Engineer: The target is a DUF2007 domain-containing protein from unclassified Actinomycetota, possibly just one domain of it: MATKLVQVPVGEDRFQAQILAEACRAAGIHVELITGDDSGVDPVLGIIQGHRLLVRADDVERVRAILRRGGRSSS

The starting design is an 87-residue minibinder: SPPMPEEEQEALLEKAGRMKREALAFLRRKVAEGAPALIFRISRRFLRSYRRMVARRMRRAEPRVRRKALAYLDTALREVEKVLAAQ

The two are predicted to dock like this:
């Protein structure tokens, strides 16, 4: 079955993007962090859009859940 | 071997200061959000790795500049350790 790759935004903060990428990898999800400098298509657009994770389509919902977690259920 | 160029030293010092500021802001946000301990453990690992890289890159830098860059990172590391100790 063909695997489609999707970009998911991870914010403008470089530290946050690195940590969230590592959190996804710790969950067993293959991700590649794309910084504004490495977009390759339009450097100005990359700077404006911030950091992104490149992920397999099957993993997108899991990745989005990781990006949103942190306050939902601490107890 | 030649000493590290002053411009490269200043760039790394600035990057370490920025890393400190961003890490502290991130930690504050994630504590307020009740983020799980895994986020803070990953943060500690990343900051330790980044500190090792800076220490290595600045091996031939002016000692005072190197110490200042590492002190920025140690400030962030102390904060993440405090967060983890409170878990």
């Amino acid at each position: 079955m063909a695997t489609k790759l999707v970009q998911v935004p991870v914010g403008e903060d470089r530290f946050q993007a690195q940590i969230l990428a590592e959190a996804c990898r710790a969950a067993g999800i293959h991700v590649e962090l794309i910084t504004g400098d490495d977009s390759g298509v339009d450097p100005v657009l990359g700077i404006i859009q911030g950091h992104r994770l490149l992920v397999r389509a099957d993993d997108v919902e899991r990745v989005r859940a990781i990006l949103r977690r942190g306050g939902r259920s601490s107890s | 071997s030649p000493p590290m160029p002053e411009e490269e030293q200043e760039a790394l010092l600035e990057k370490a200061g920025r890393m400190k500021r961003e890490a502290l802001a991130f930690l504050r946000r994630k504590v307020a959000e009740g983020a799980p301990a895994l986020i803070f453990r990953i943060s500690r690992r990343f900051l330790r790795s980044y500190r090792r890289m800076v220490a290595r890159r600045m091996r031939r830098a002016e000692p005072r500049v190197r110490r200042k860059a590492l002190a920025y990172l140690d400030t962030a590391l102390r904060e993440v350790e405090k967060v983890l100790a409170a878990q």

How does it sit?

Analyst: Every structure and effect here comes from a prediction model's assessment of the interface, not from measurement. Two binder helices lie against a target helix. Binder M19, A23, F26, S43, F46 and L47 surround target F15, while binder F26, I42 and F46 cover target I19. Binder R45 forms a salt bridge with target E22, and binder R29 forms one with target D13 and hydrogen-bonds to target Q16. The binder's own E22 lies near the similarly charged D13.

Engineer: Is E22→N/L47→V predicted to bind more strongly?

Analyst: No, it's predicted to be weaker. The swaps remove the negative charge near target D13 and shorten a side chain touching target F15. No reliable pose emerges, and I can't separate their effects.

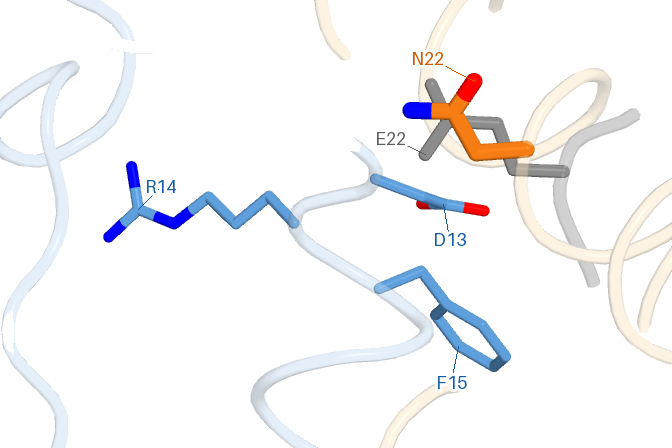
Binder E22→N beside target D13, R14 and F15, with the old side chain gray, the new one orange and target residues blue. Throughout, dashed lines are the polar contacts of just the one model drawn; the text follows the consensus of the predictions, so the two can differ.

Engineer: Is M19→V/A23→V harmful or helpful to the complex?

Analyst: Harmful, in the model. Both original residues touch target F15, and the candidate has no dependable placement. Valine has less reach than methionine and more bulk than alanine, so either swap could spoil the fit.

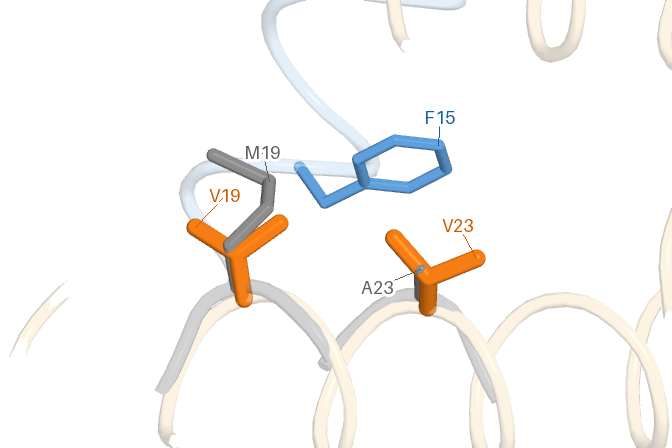
Binder M19→V/A23→V near target F15, overlaid on the earlier design's pose.

Engineer: Could I42→F boost binding?

Analyst: No, it's expected to reduce binding. Isoleucine rests against target I19, E22 and A23. With phenylalanine the pose is uncertain, perhaps because the ring is too bulky there.

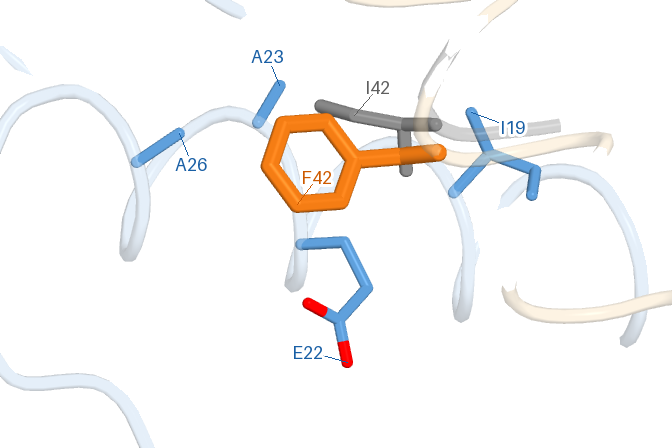
Binder I42→F with target I19, E22, A23 and A26.

Engineer: Does K30→Y make a stronger binder?

Analyst: Yes, much stronger by prediction. Lysine only grazes target Q16 and G70. Tyrosine lies against target L20, R69 and G70 and hydrogen-bonds to the backbone of L67, so its ring and hydroxyl seem to anchor a second patch. Binder F26 also reaches target L20 and binder P36 meets target G71, although binder R29 loses its salt bridge. This becomes the best design so far.

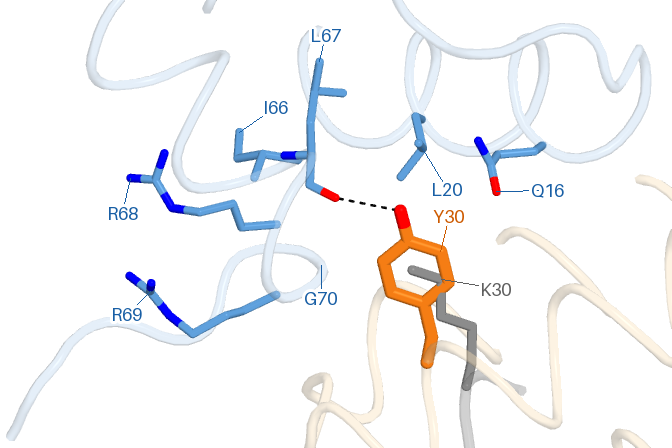
Binder K30→Y among target Q16, L20 and I66 through G70.

Engineer: With Y30 carried forward, does F26→M/L47→V help or harm?

Analyst: The predicted harm is large, and no trustworthy pose remains. Binder F26 spans target F15, Q16, I19 and L20, which a flexible methionine may cover poorly. But binder L47 is also shortened beside F15, so either could be responsible.

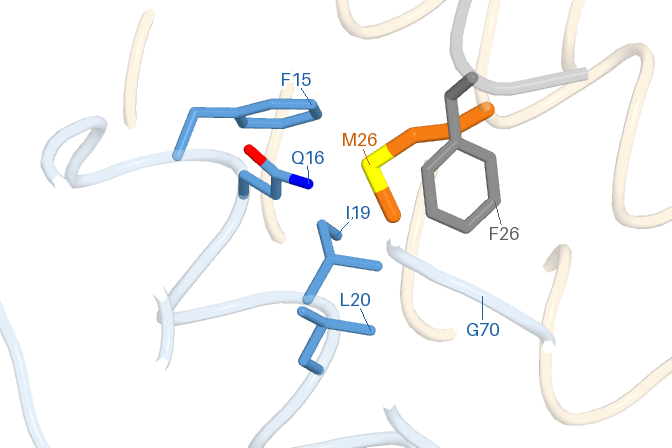
Binder F26→M with target F15, Q16, I19, L20 and G70.

Engineer: Could I42→F improve binding now that Y30 is present?

Analyst: No, computed binding falls again. The ring keeps isoleucine's contacts and adds target A26. However, binder F26 and Y30 both leave target L20, and Y30 trades its hydrogen bond to the L67 backbone for one to target Q16. The extra bulk apparently disturbs the neighboring patch.

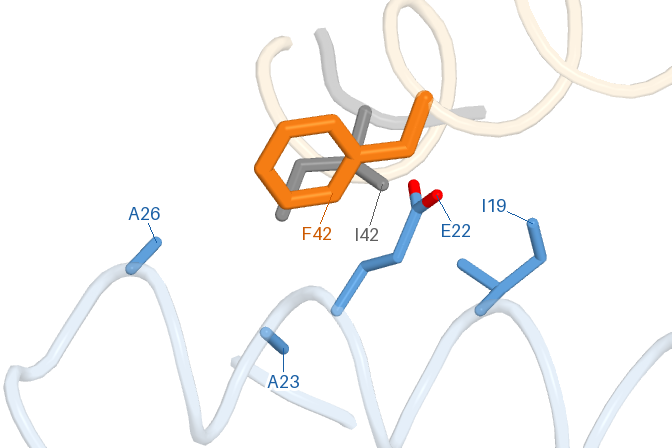
Binder I42→F against target I19, E22, A23 and A26.

Engineer: Is the E22→K candidate a stronger binder?

Analyst: No, it's predicted to be far weaker, with no settled pose. A positive charge near target D13 looks attractive, but in the best design so far, binder E22 touches D13 and hydrogen-bonds to the backbone of target R14 and F15. Its carboxylate probably accepts bonds from backbone NH groups, which lysine cannot do.

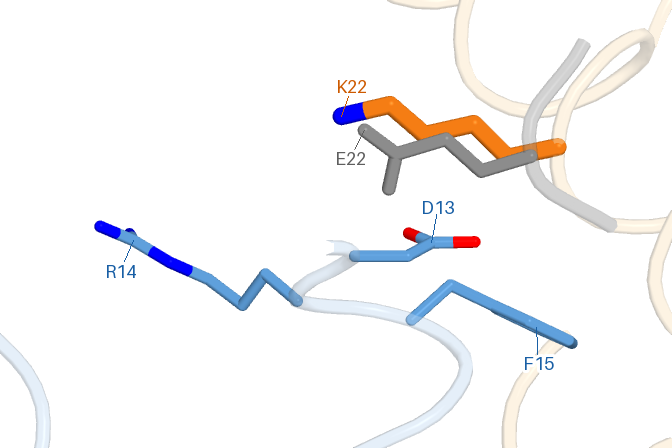
Binder E22→K beside target D13, R14 and F15.

Engineer: Is E22→R/I39→Q helpful or harmful?

Analyst: Very harmful in the prediction, which gives no reliable arrangement. Arginine is no hydrogen-bond acceptor either, and glutamine puts a polar group where binder I39 meets target G70. Both changes could contribute.

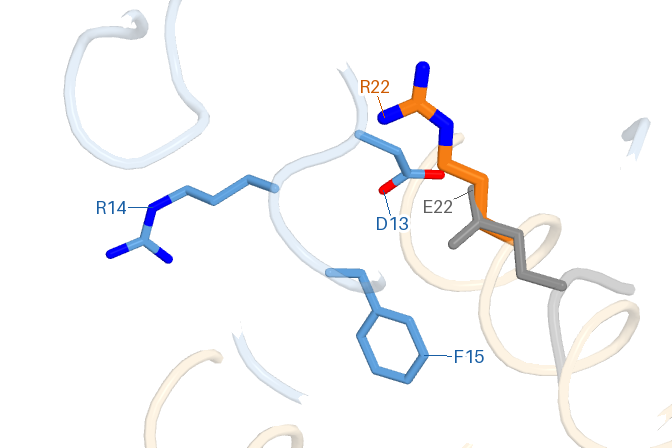
Binder E22→R near target D13, R14 and F15.

Engineer: Could A35→R strengthen binding?

Analyst: No, expected binding drops sharply. This binder loop alanine just brushes target R69, G70 and R72, while arginine presses against R69 and G70. Meanwhile binder Y30 loses target R69 and its bond to the L67 backbone, and binder F26 loses target L20. The long, positive side chain may crowd Y30 in an already arginine-rich area.

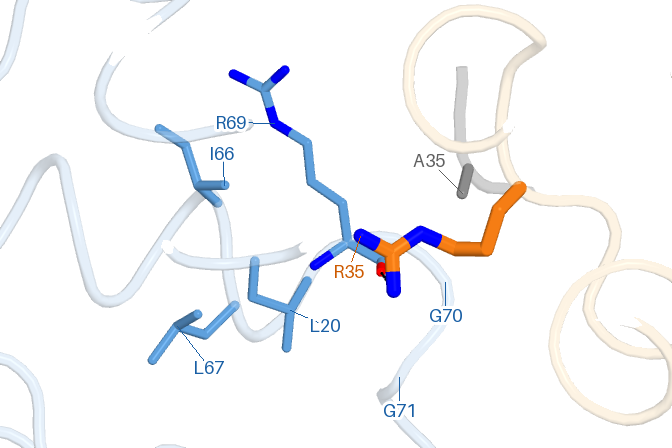
Binder A35→R with target L20, I66, L67, R69, G70 and G71.

Engineer: Does A23→I/E33→F bind more tightly?

Analyst: No, far less tightly in the model, and its placement is unclear. Isoleucine may overfill the space binder A23 occupies against target F15. Binder E33 has only glancing contact with target R68 and R69, but losing its complementary charge could matter too.

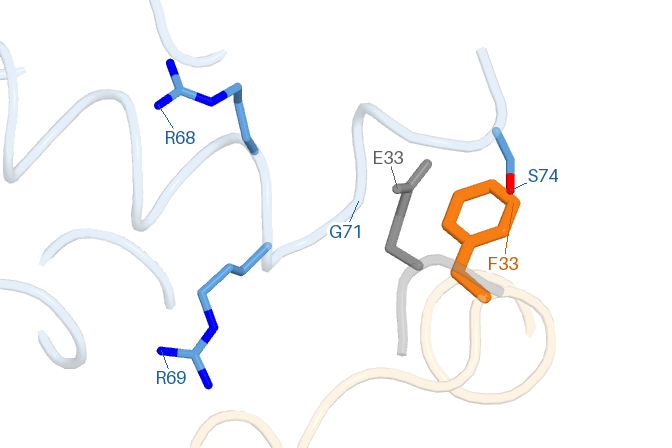
Binder E33→F near target R68, R69, G71 and S74.

Engineer: Does M19→F harm or help the complex?

Analyst: It's predicted to harm it greatly. Methionine touches target F15, whereas phenylalanine yields no dependable pose. I infer that a flexible, unbranched chain fits around F15 better than a rigid ring.

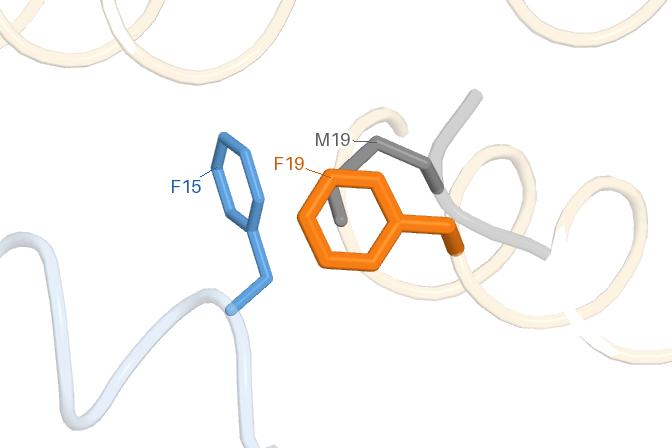
Binder M19→F next to target F15.

Engineer: Could S43→T boost binding?

Analyst: No, the modelled loss is large. Threonine still touches target F15, but binder E22 loses target D13 and both backbone hydrogen bonds. New contacts from binder Y30 to target Q16 and G71 don't compensate. One added methyl group seems enough to shift how F15 sits.

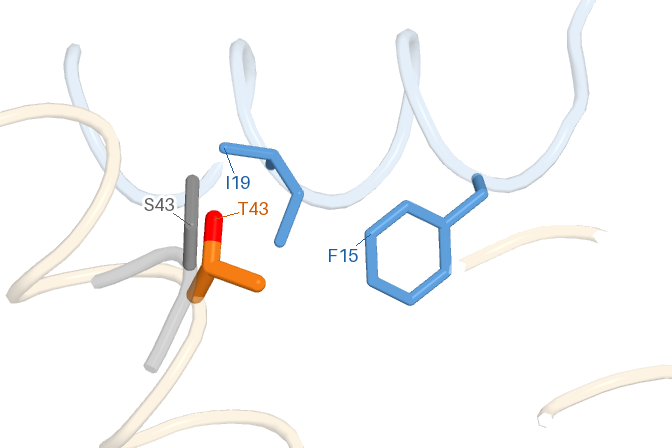
Binder S43→T with target F15 and I19.

Engineer: Is Y30→D/P36→Q a stronger binder?

Analyst: No, it's computed to be much weaker, without a credible pose. Aspartate lacks the ring and reach that tyrosine uses at target L20 and L67. Glutamine replaces a proline that rests on target G70, G71 and R72 and may stiffen the binder's loop.

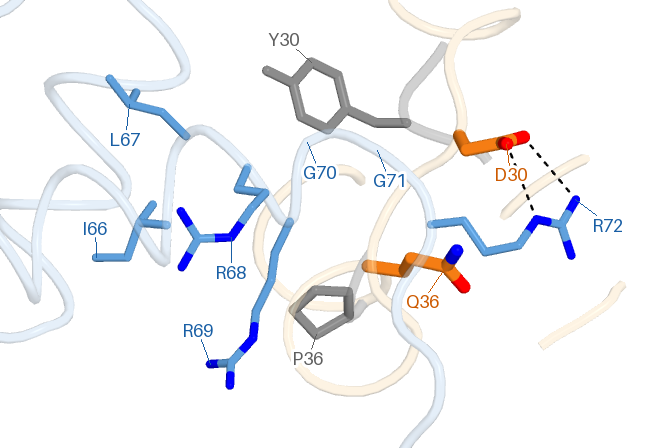
Binder Y30→D/P36→Q along target I66 through R72.

Engineer: And at those same positions, is Y30→K/P36→A harmful or helpful?

Analyst: Harmful by prediction, though less severely. Lysine keeps only target G70, and alanine hardly reaches target R72. Binder R29 regains its salt bridge to target D13, but binder E22 loses its backbone bonds and binder F26 loses target L20. This looks like an undoing of the earlier tyrosine gain, though losing proline may contribute.

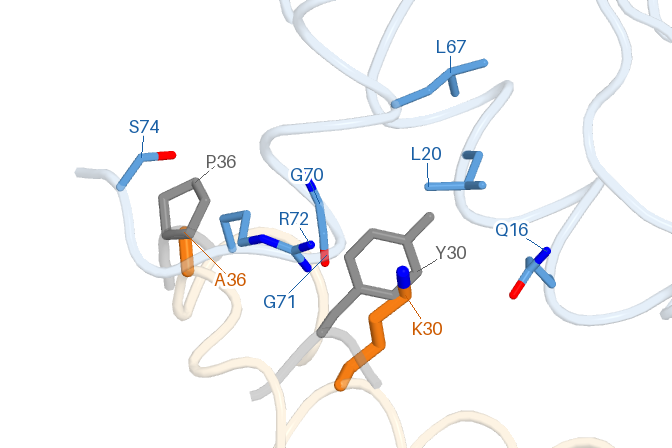
Binder Y30→K/P36→A with target Q16, L20, L67, G70, G71, R72 and S74.

Engineer: Could I39→L/T75→R improve binding?

Analyst: Yes, predicted binding rises greatly. Leucine keeps isoleucine's contact with target G70 and adds target I19, and binder A35 settles against G70. Binder position 75, in the third helix, has no consistent target contact before or after. Leucine plausibly links the two patches, but the swaps come together, so credit is uncertain. Both join Y30 in the best design so far.

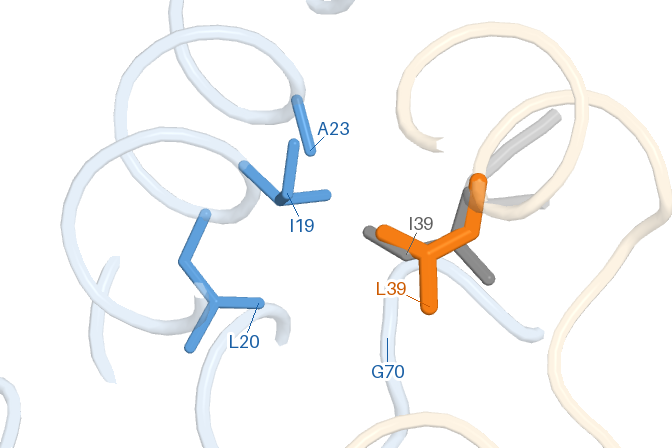
Binder I39→L with target I19, L20, A23 and G70.

Engineer: Does R75→I then give a stronger binder?

Analyst: No, it's expected to bind about as well. Neither side chain keeps in contact with the target. That suggests arginine itself isn't needed and points toward L39 for the previous gain, without proving it. R75 stays.

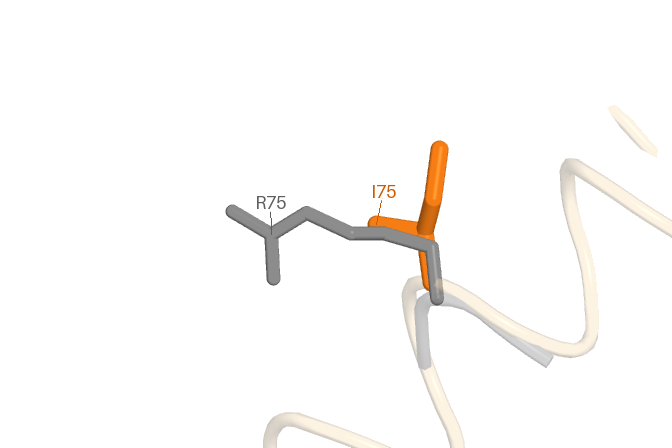
Binder R75→I, with no target residue near enough to be drawn.

Engineer: Is A23→Y/A35→L helpful or harmful?

Analyst: Very harmful in the model, with no clear pose. Binder A23 sits against target F15 and binder A35 against target G70. Larger side chains could obstruct either close approach.

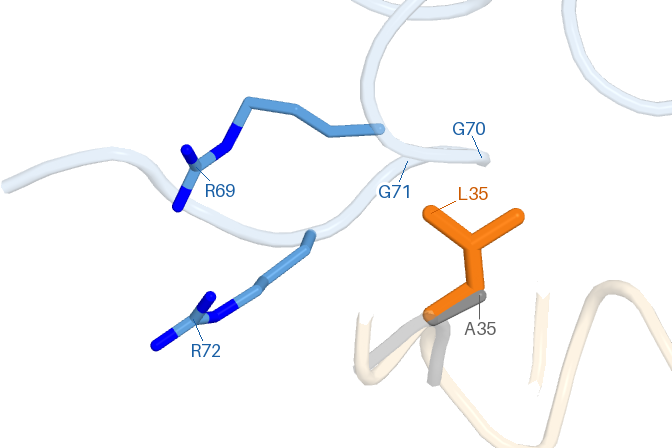
Binder A35→L near target R69, G70, G71 and R72, overlaid on the earlier design's pose.

Engineer: Could L39→F/F46→I boost binding?

Analyst: No, it's predicted to cut binding heavily, leaving the placement unresolved. A ring may not fit where binder L39 meets target I19 and G70, while isoleucine offers less surface than binder F46 spreads over target F15, Q18 and I19.

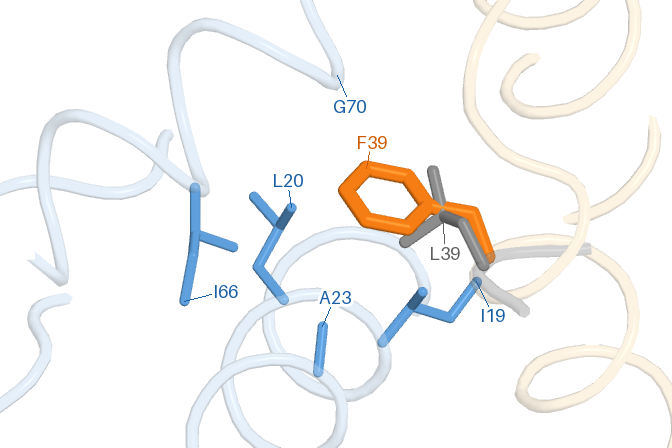
Binder L39→F among target I19, L20, A23, I66 and G70.

Engineer: Is M19→K/E33→D a stronger binder?

Analyst: No, it's modelled as far weaker and has no reliable pose. Lysine brings a charge to the hydrophobic contact with target F15. Aspartate shortens a side chain that only skims target R68, R69 and R72. I suspect the lysine more, but neither swap is isolated.

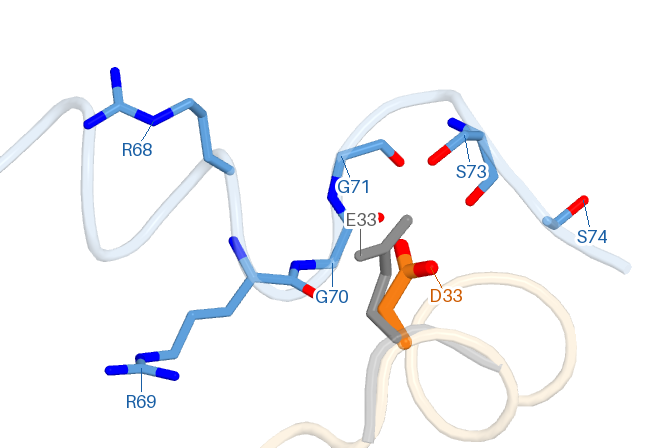
Binder E33→D near target R68 through G71, S73 and S74.

Engineer: Which design comes out best overall?

Analyst: The one carrying K30→Y/I39→L/T75→R, which has a confident computed interface and is predicted to bind far better than the start: SPPMPEEEQEALLEKAGRMKREALAFLRRYVAEGAPALLFRISRRFLRSYRRMVARRMRRAEPRVRRKALAYLDRALREVEKVLAAQ

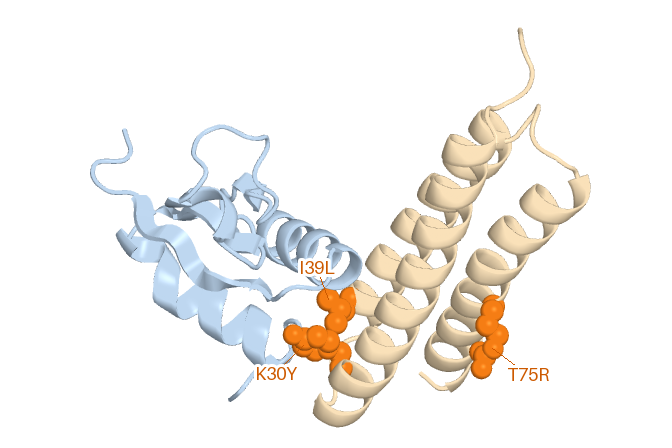
The whole final complex, with the target pale blue, the binder pale orange and side chains that differ from the start as orange spheres.

Engineer: What does this target want from a binder?

Analyst: The predictions favor a snug, mostly hydrophobic enclosure for target F15, with flexible M19, small A23 and S43, L47, and aromatic F26 and F46 on the binder. Target I19 is covered by those two rings and by aliphatic L39 and I42. At the edges, binder E22 bonds to the target backbone at R14 and F15, and binder R45 pairs with target E22.

They also favor a second patch, where binder Y30 lies on target L20 and hydrogen-bonds to the L67 backbone, and compact A35 and P36 meet the target loop around G70. Binder position 75 accepts arginine or isoleucine about equally.

The single swaps argue against a ring at binder 19 or 42, branching at 43, a positive charge at 22 and arginine at 35. The cases for keeping binder 23, 26, 36, 46 and 47 are less certain, since they rest on contacts and paired swaps. Overall, the predictions favor extending the interface without disturbing the fit around target F15 or the backbone hydrogen bonds at either end.